Q: What chemical problem does this site pose for an antibody?

A: The target, a DUF167 domain-containing protein from unclassified Thermoplasmatales, mixes greasy side chains with amides and arginines. A binder has to cover the former without stranding the latter. All structures and binding changes here are computed predictions, unconfirmed by measurement.

Q: The target sequence is: MKIDVIVRHGDRPVEEIEGKVVVFTNEKRKNNRANVDVIRQLAKYYSVSISNIRIVAGATRPKKTIEIVM

The starting antibody Fv is: VH: QVQLQESGPGLVKPSETLSLTCTVSGYSISGFNSWGWIRQPPGKGLEWIGSIRGDTPPIYNPSLKTRVTISVDTSKNQFSLKLSSVTAADTAVYYCARAGLTFSEELGRLVYTIDIWGQGTMVTVSS VL: QSALTQPPSASGSPGQSVTISCTGTSSDIGYTYSVSWYQQHPGKAPKLMIYEVSKRPSGVPDRFSGSKSGNTASLTVSGLQAEDEADYYCSSYNRHNLFVFGGGTKLTVL

Backbone model:
Amino acid sequence: MKIDVIVRHGDRPVEEIEGKVVVFTNEKRKNNRANVDVIRQLAKYYSVSISNIRIVAGATRPKKTIEIVM
Amino acid sequence: QVQLQESGPGLVKPSETLSLTCTVSGYSISGFNSWGWIRQPPGKGLEWIGSIRGDTPPIYNPSLKTRVTISVDTSKNQFSLKLSSVTAADTAVYYCARAGLTFSEELGRLVYTIDIWGQGTMVTVSS
Amino acid sequence: QSALTQPPSASGSPGQSVTISCTGTSSDIGYTYSVSWYQQHPGKAPKLMIYEVSKRPSGVPDRFSGSKSGNTASLTVSGLQAEDEADYYCSSYNRHNLFVFGGGTKLTVL
């Protein structure tokens, strides 16, 4: 399954806003800390292991394409 | 400051079970990090034994899988190793270790890196 | 047998550069970027020097560098110093979620 997500600054749970999955993080982009947090939150939201989630596009951008193996 | 300390008997008889405990201080064993055991026979290289993440079954080195049990006691902030049916070939320094979670830009996924090691404890298998 | 192949020894004079190779399978090296290098002085626990092929932890000098091409990872130690004399191990978190290690390389500073 592939989904598009939007990453924003904030301290809120993952939510769907206007048909888009939005992930909020306060982590800095340096050293990929934001991506670690994004994947942790998506794993929780979809009830899957972190091993089942891959960022396939947009790793350095707010708009990311995520692959989830369910 | 995160510290890992191995404890357990230094001498184990052949055919018995080697049992070690790793006490973790300065960090909660709960979460997404992986906790593992690595051994090193005298004068030889490092061999990964297995690892456990708190919410998943442990993963073991296939060559040892039938003899290995790794478990977590979150109330004591400890994890343990049991290796059954030991022989002289199991004589080694045993390290407990933490594997931290990082993001691989090339793979687009989270991966583990062993980043904190215990001091190591020598276990001798001898009659 | 170690899953990853390293030369048993390497040497260089102070100030020179030495490269240690680490060769594995596609699942152990080629398709993974979770390759690490460890330094071990006698009687001590291993110390992480390089992770994710080429990244250095805080406190590791930039004369330690790593790279990967195909199924071979490499550690380069430039500006060789006496304290660099140690055993060096490569490791990988492979595509099957297993940790594997090389057999180790004894680095001698002449």

How do they meet?

A: Mainly through CDR-H3, which lies against a helix carrying V36 and I39 and a strand carrying I55. H: and L: mark the antibody's heavy and light chains, each numbered sequentially, and unprefixed residues are the target's. Each mutant is compared with its parent, the best design so far.

Q: I'm worried H:F103L might wreck binding. Should I be?

A: Yes, binding is predicted to worsen. This CDR-H3 phenylalanine rests against N32, N35, I39, I55 and A59, whereas the leucine mutant has no reliable pose. Leucine is also greasy, but probably lacks the breadth to span that patch.

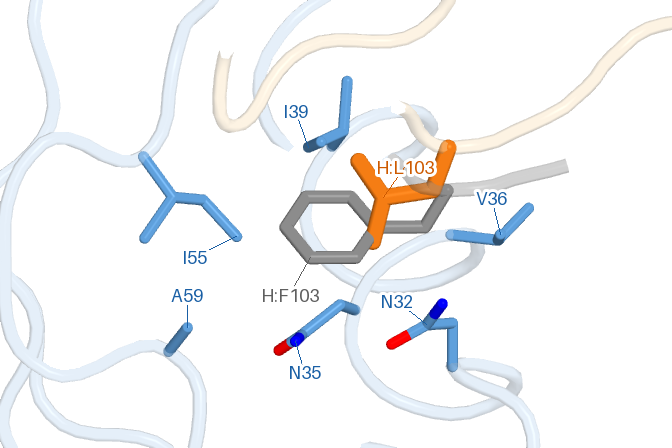
H:F103L near N32, N35, I39 and I55, with the old side chain gray, the new one orange and target residues blue. Dashes in these pictures mark polar contacts in a single prediction; only those that persist from model to model count as bonds in the text.

Q: Is H:L107S likely to be harmful?

A: No, it is predicted to be highly beneficial, and becomes the parent. Either side chain at this CDR-H3 position only grazes R54, so local contacts don't explain it. The pose shifts: H:F32 in CDR-H1 gains E27, V36 and D37, while it and H:L101 leave I50. Serine may let the loop settle differently.

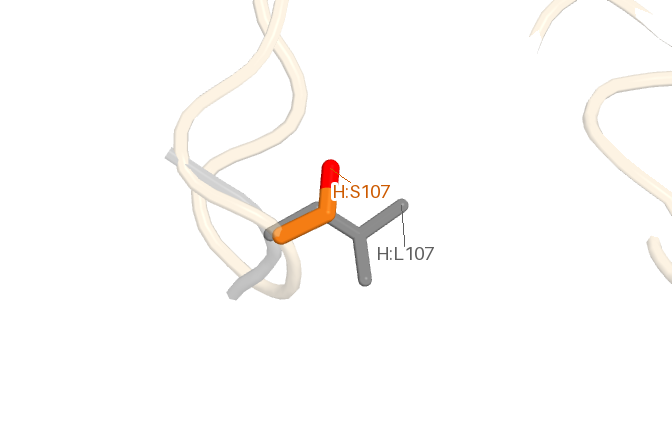
H:L107S, with no target residue near enough to draw.

Q: Does H:F103M compromise binding relative to this parent?

A: Yes, severely, in the prediction. Methionine keeps N32, N35 and I39 but loses I55 and A59. A flexible chain seems a poor substitute for a flat ring.

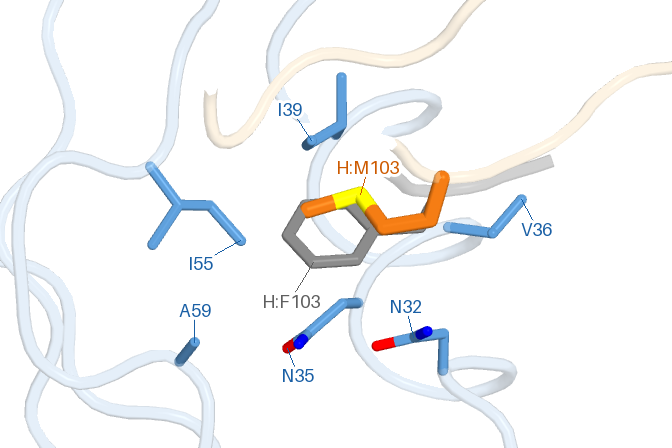
H:F103M near N32, N35, I39, I55 and A59.

Q: If H:G108S were the only difference, would binding remain the same?

A: No, it is expected to drop sharply. The backbone hydrogen bond from this CDR-H3 position to I55 survives, and serine adds packing there, but H:R53 and H:Y112 lose R40. Perhaps the loop needs a backbone shape that glycine adopts most easily.

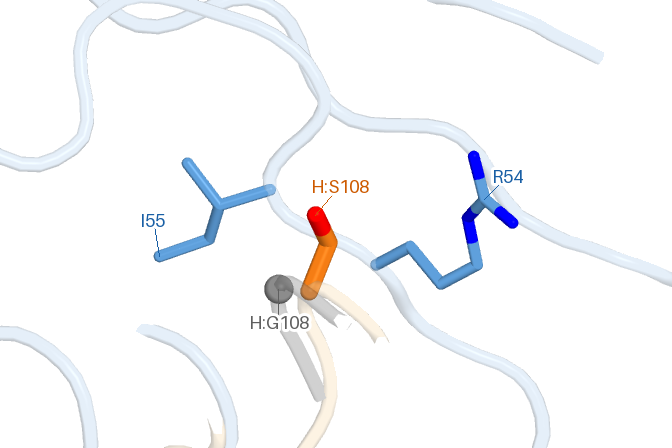
H:G108S beside R54 and I55.

Q: Does H:E105S reduce affinity?

A: No, predicted affinity holds, and the parent stays. Glutamate's hydrogen bond from CDR-H3 to N32 disappears, while H:R109 gains one to the S51 backbone. H:R53 and H:Y112 again lose R40, so that loss alone is unlikely to explain the previous result.

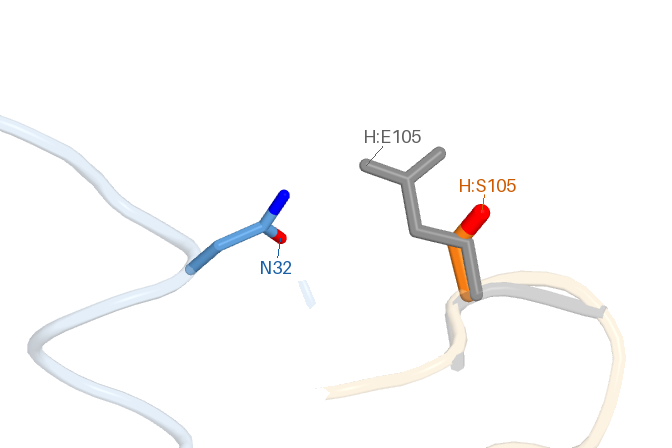
H:E105S beside N32.

Q: How would you tag H:L110K: better, worse or tie?

A: Much worse, by prediction. This CDR-H3 leucine nestles among V36, I39 and I50, and with lysine no dependable pose emerges. Burying a charge among those hydrocarbon side chains is probably costly.

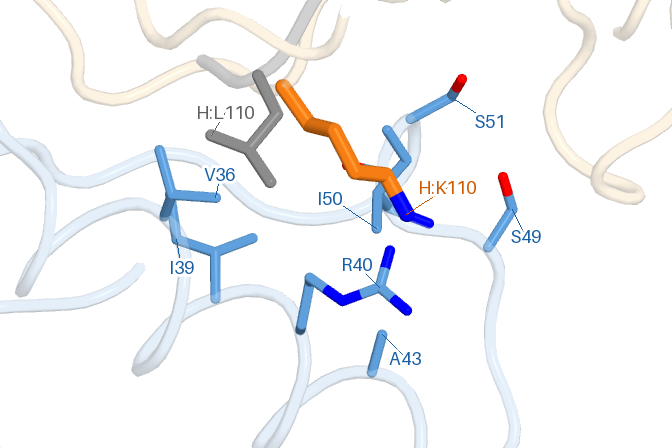
H:L110K laid onto the parent's pose, near V36, I39, R40 and I50.

Q: Should I worry about combining H:T102P, H:G108F and H:L110Y?

A: Yes, binding is predicted to worsen greatly. In the parent these CDR-H3 residues respectively brush V36, bond to the I55 backbone and fill the greasy patch. The mutant cannot be placed with confidence. Proline restricts the backbone and both rings add bulk, but no single mutation can be blamed.

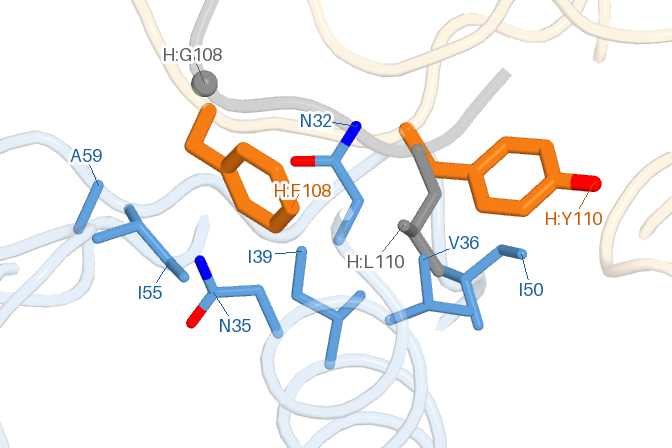
H:G108F and H:L110Y near V36, I39, I50 and I55.

Q: Is L:N97D likely to do harm?

A: No, it is likely beneficial, and is carried forward. In CDR-L3, aspartate keeps asparagine's hydrogen bond and packing with S49. Elsewhere, H:D55 forms a salt bridge with R40 as H:R53 and H:Y112 let go of it, and H:R109 bonds to the S51 backbone. The gain may therefore be indirect.

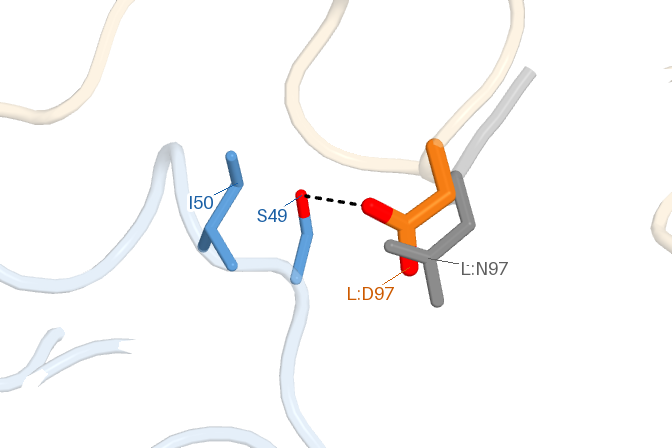
L:N97D beside S49 and I50.

Q: Does L:T32S compromise binding?

A: No, it is predicted to match the parent, which is retained. This CDR-L1 threonine only skims S51, and serine makes no lasting contact. H:E105 also stops packing against N32, apparently at little cost.

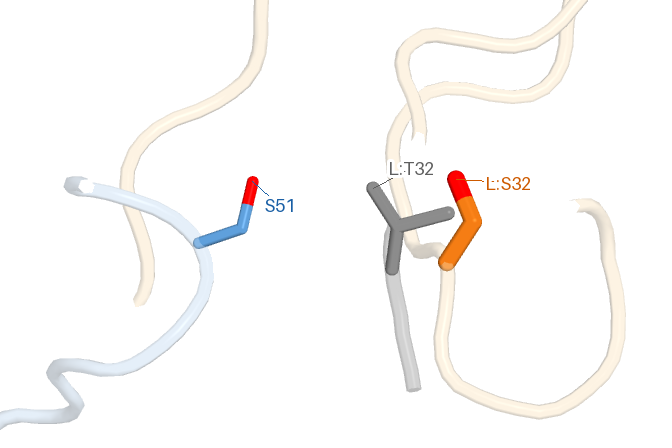
L:T32S near S51.

Q: With H:G100E, H:F103Y and L:Y93W together, would binding remain the same?

A: No, it is expected to increase, and this mutant becomes the parent. CDR-H3 position 100 makes no stable contact either way. H:Y103 keeps a ring against N32, N35, I39 and I55, though it loses A59. In CDR-L3, the larger L:W93 extends from I50 to S51.

H:L101 regains I50 and L:R95 makes a backbone hydrogen bond with S51, while H:R109 loses its S51 bond and L:D97 loses its hold on S49. Better coverage around I50 may help, but the credit cannot be divided.

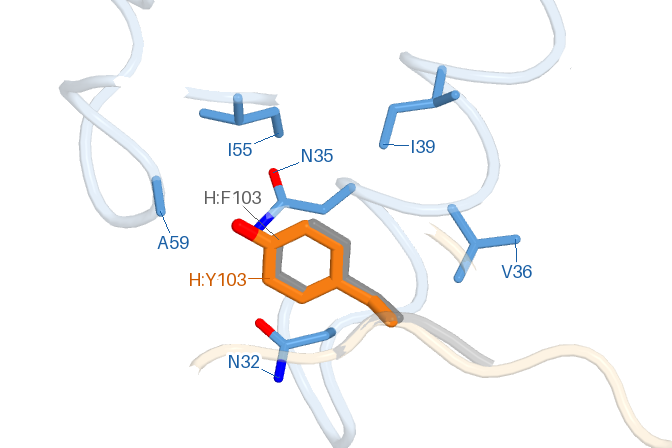
H:F103Y near N32, N35, I39, I55 and A59.

Q: Does H:I59V reduce affinity?

A: No, modelled affinity is about the same, so it is not adopted. Neither side chain at this CDR-H2 position has a steady hold on the target.

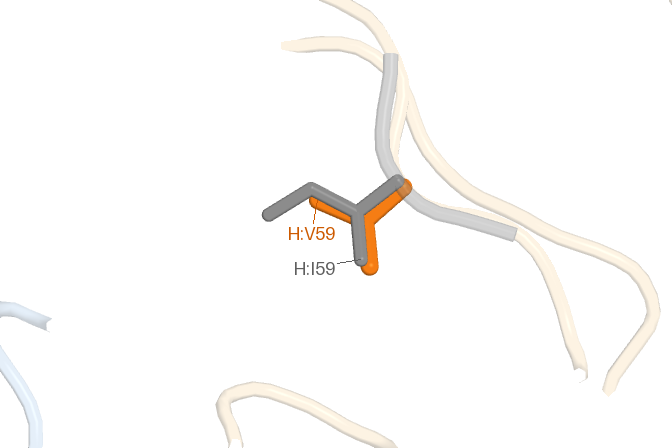
H:I59V, with no target residue within drawing range.

Q: Better, worse or tie for H:T102S?

A: A predicted tie, leaving the parent in place. Threonine and serine both just brush V36, so the methyl group seems dispensable, even though H:L101 slips off I50.

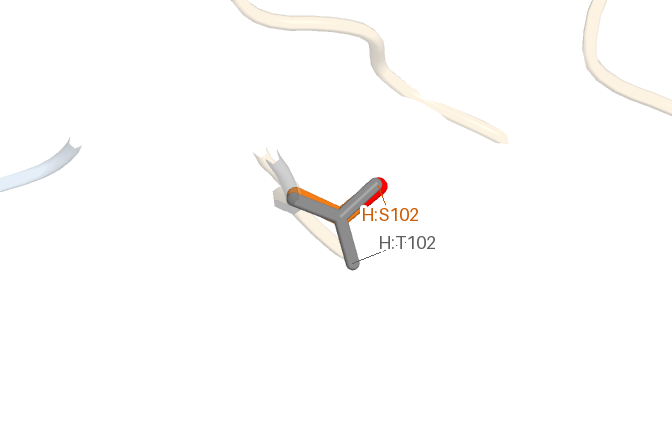
H:T102S, with no target residue close enough to show.

Q: Could H:F32M, H:T56N and H:L110I together wreck binding?

A: They are predicted to weaken it. Methionine keeps phenylalanine's contacts with V36 and R40, and CDR-H2 position 56 stays disengaged. H:I110 holds V36 and I39 but misses I50, and L:R95 loses a backbone hydrogen bond with N52. Isoleucine's earlier branching may fit less well, though this mutant does not isolate it.

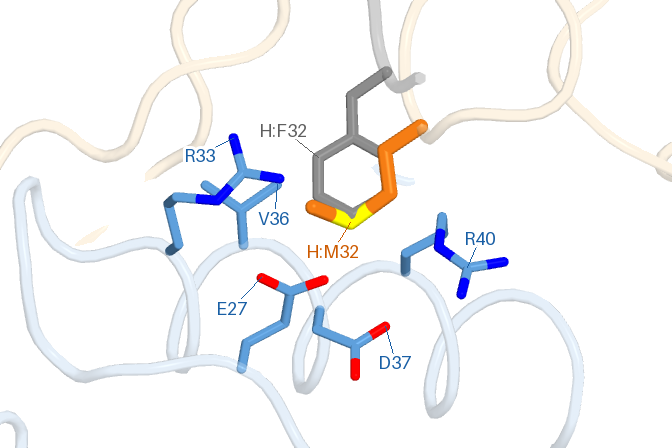
H:F32M near E27, R33, V36, D37 and R40.

Q: Is H:Y103I likely to be harmful?

A: Yes, very harmful in the prediction. Isoleucine keeps N32, N35 and I39 but trades I55 for V36. H:L101 loses I50 and H:E105 its bond to N32, while H:F32 gains contacts with R33 and R40. As with leucine and methionine, greasiness apparently cannot replace a ring that reaches I55.

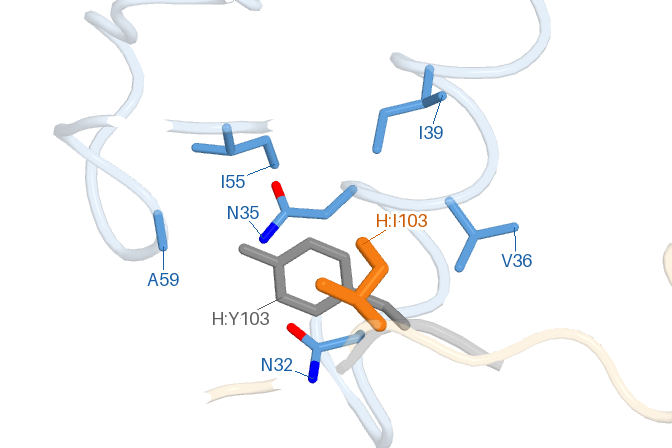
H:Y103I near N32, N35, V36, I39 and I55.

Q: Does H:E105M compromise binding?

A: No, the computed result is level, and the parent stands. Methionine gives up the hydrogen bond to N32 but lies against N32 and A59. Since serine was also tolerated, that bond seems to contribute little, perhaps because water competes for it.

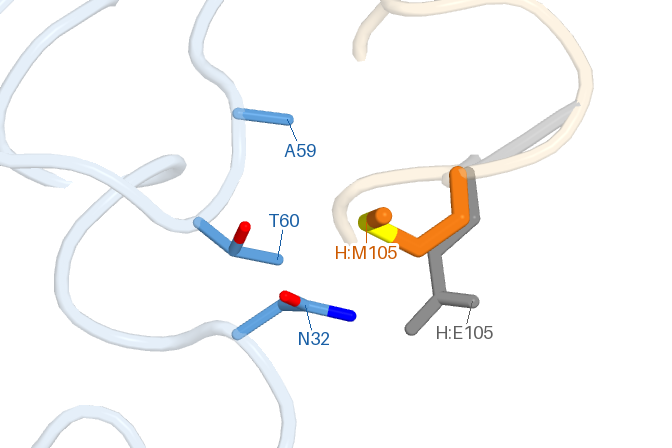
H:E105M near N32, A59 and T60.

Q: If H:G54N, H:P57T and L:Y33D were the only differences, would binding remain the same?

A: Yes, roughly, according to the prediction, so none is kept. In CDR-H2, H:N54 edges up to R40, which glycine did not steadily touch. H:P57 in that loop and L:Y33 in CDR-L1 make no stable contact, nor do their replacements. H:F32 picks up E27 without evident benefit.

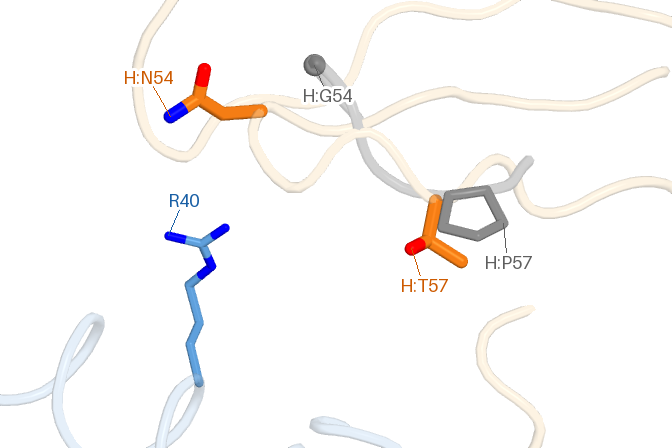
H:G54N and H:P57T near R40.

Q: Does L:D97P reduce affinity?

A: Yes, predicted affinity falls steeply. Aspartate now only grazes S49 and S51, and proline packs against S49, so contacts don't explain the drop. Proline may distort CDR-L3 by restricting its backbone and removing an amide hydrogen.

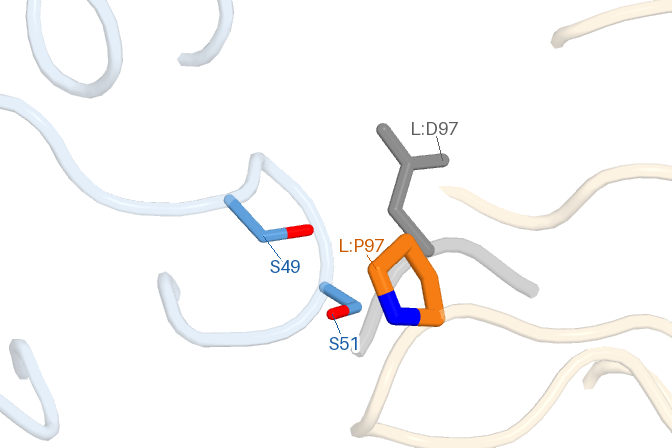
L:D97P beside S49 and S51.

Q: Which design comes out best overall?

A: The one carrying H:G100E, H:F103Y, H:L107S, L:Y93W and L:N97D. It has a confidently modelled interface and is predicted to bind far better than the start.

Its sequence is: VH: QVQLQESGPGLVKPSETLSLTCTVSGYSISGFNSWGWIRQPPGKGLEWIGSIRGDTPPIYNPSLKTRVTISVDTSKNQFSLKLSSVTAADTAVYYCARAELTYSEESGRLVYTIDIWGQGTMVTVSS VL: QSALTQPPSASGSPGQSVTISCTGTSSDIGYTYSVSWYQQHPGKAPKLMIYEVSKRPSGVPDRFSGSKSGNTASLTVSGLQAEDEADYYCSSWNRHDLFVFGGGTKLTVL

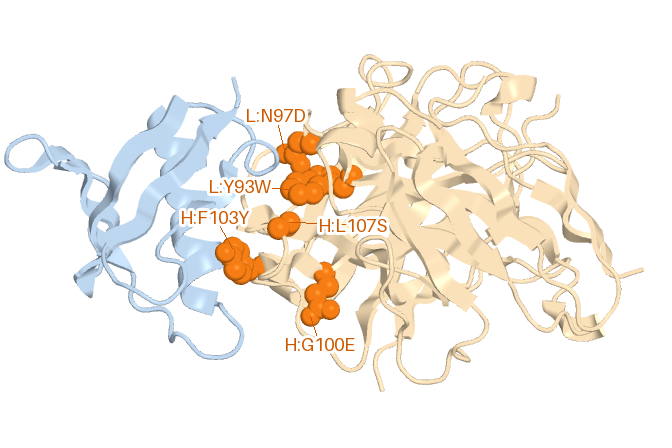
The final complex, with the target pale blue, the binder pale orange and side chains differing from the start as orange spheres.

Q: So what does this target want from a binder?

A: The predictions favor a CDR-H3 with an aromatic ring at H:103 spanning N32, N35, I39 and I55, glycine at H:108 pairing with the I55 backbone, and leucine at H:110 against V36, I39 and I50. They also favor serine over leucine at H:107 and aspartate at L:97, both probably acting indirectly.

Around that core, H:F32 and H:L101 cover V36, L:W93 covers I50 and S51, and L:R95 bonds to S51 and N52, though their separate contributions are unresolved. H:59, H:102, H:105 and L:32 tolerate the single mutations tried. The predictions argue against nonaromatic side chains at H:103, replacing H:G108, lysine at H:110 and proline at L:97.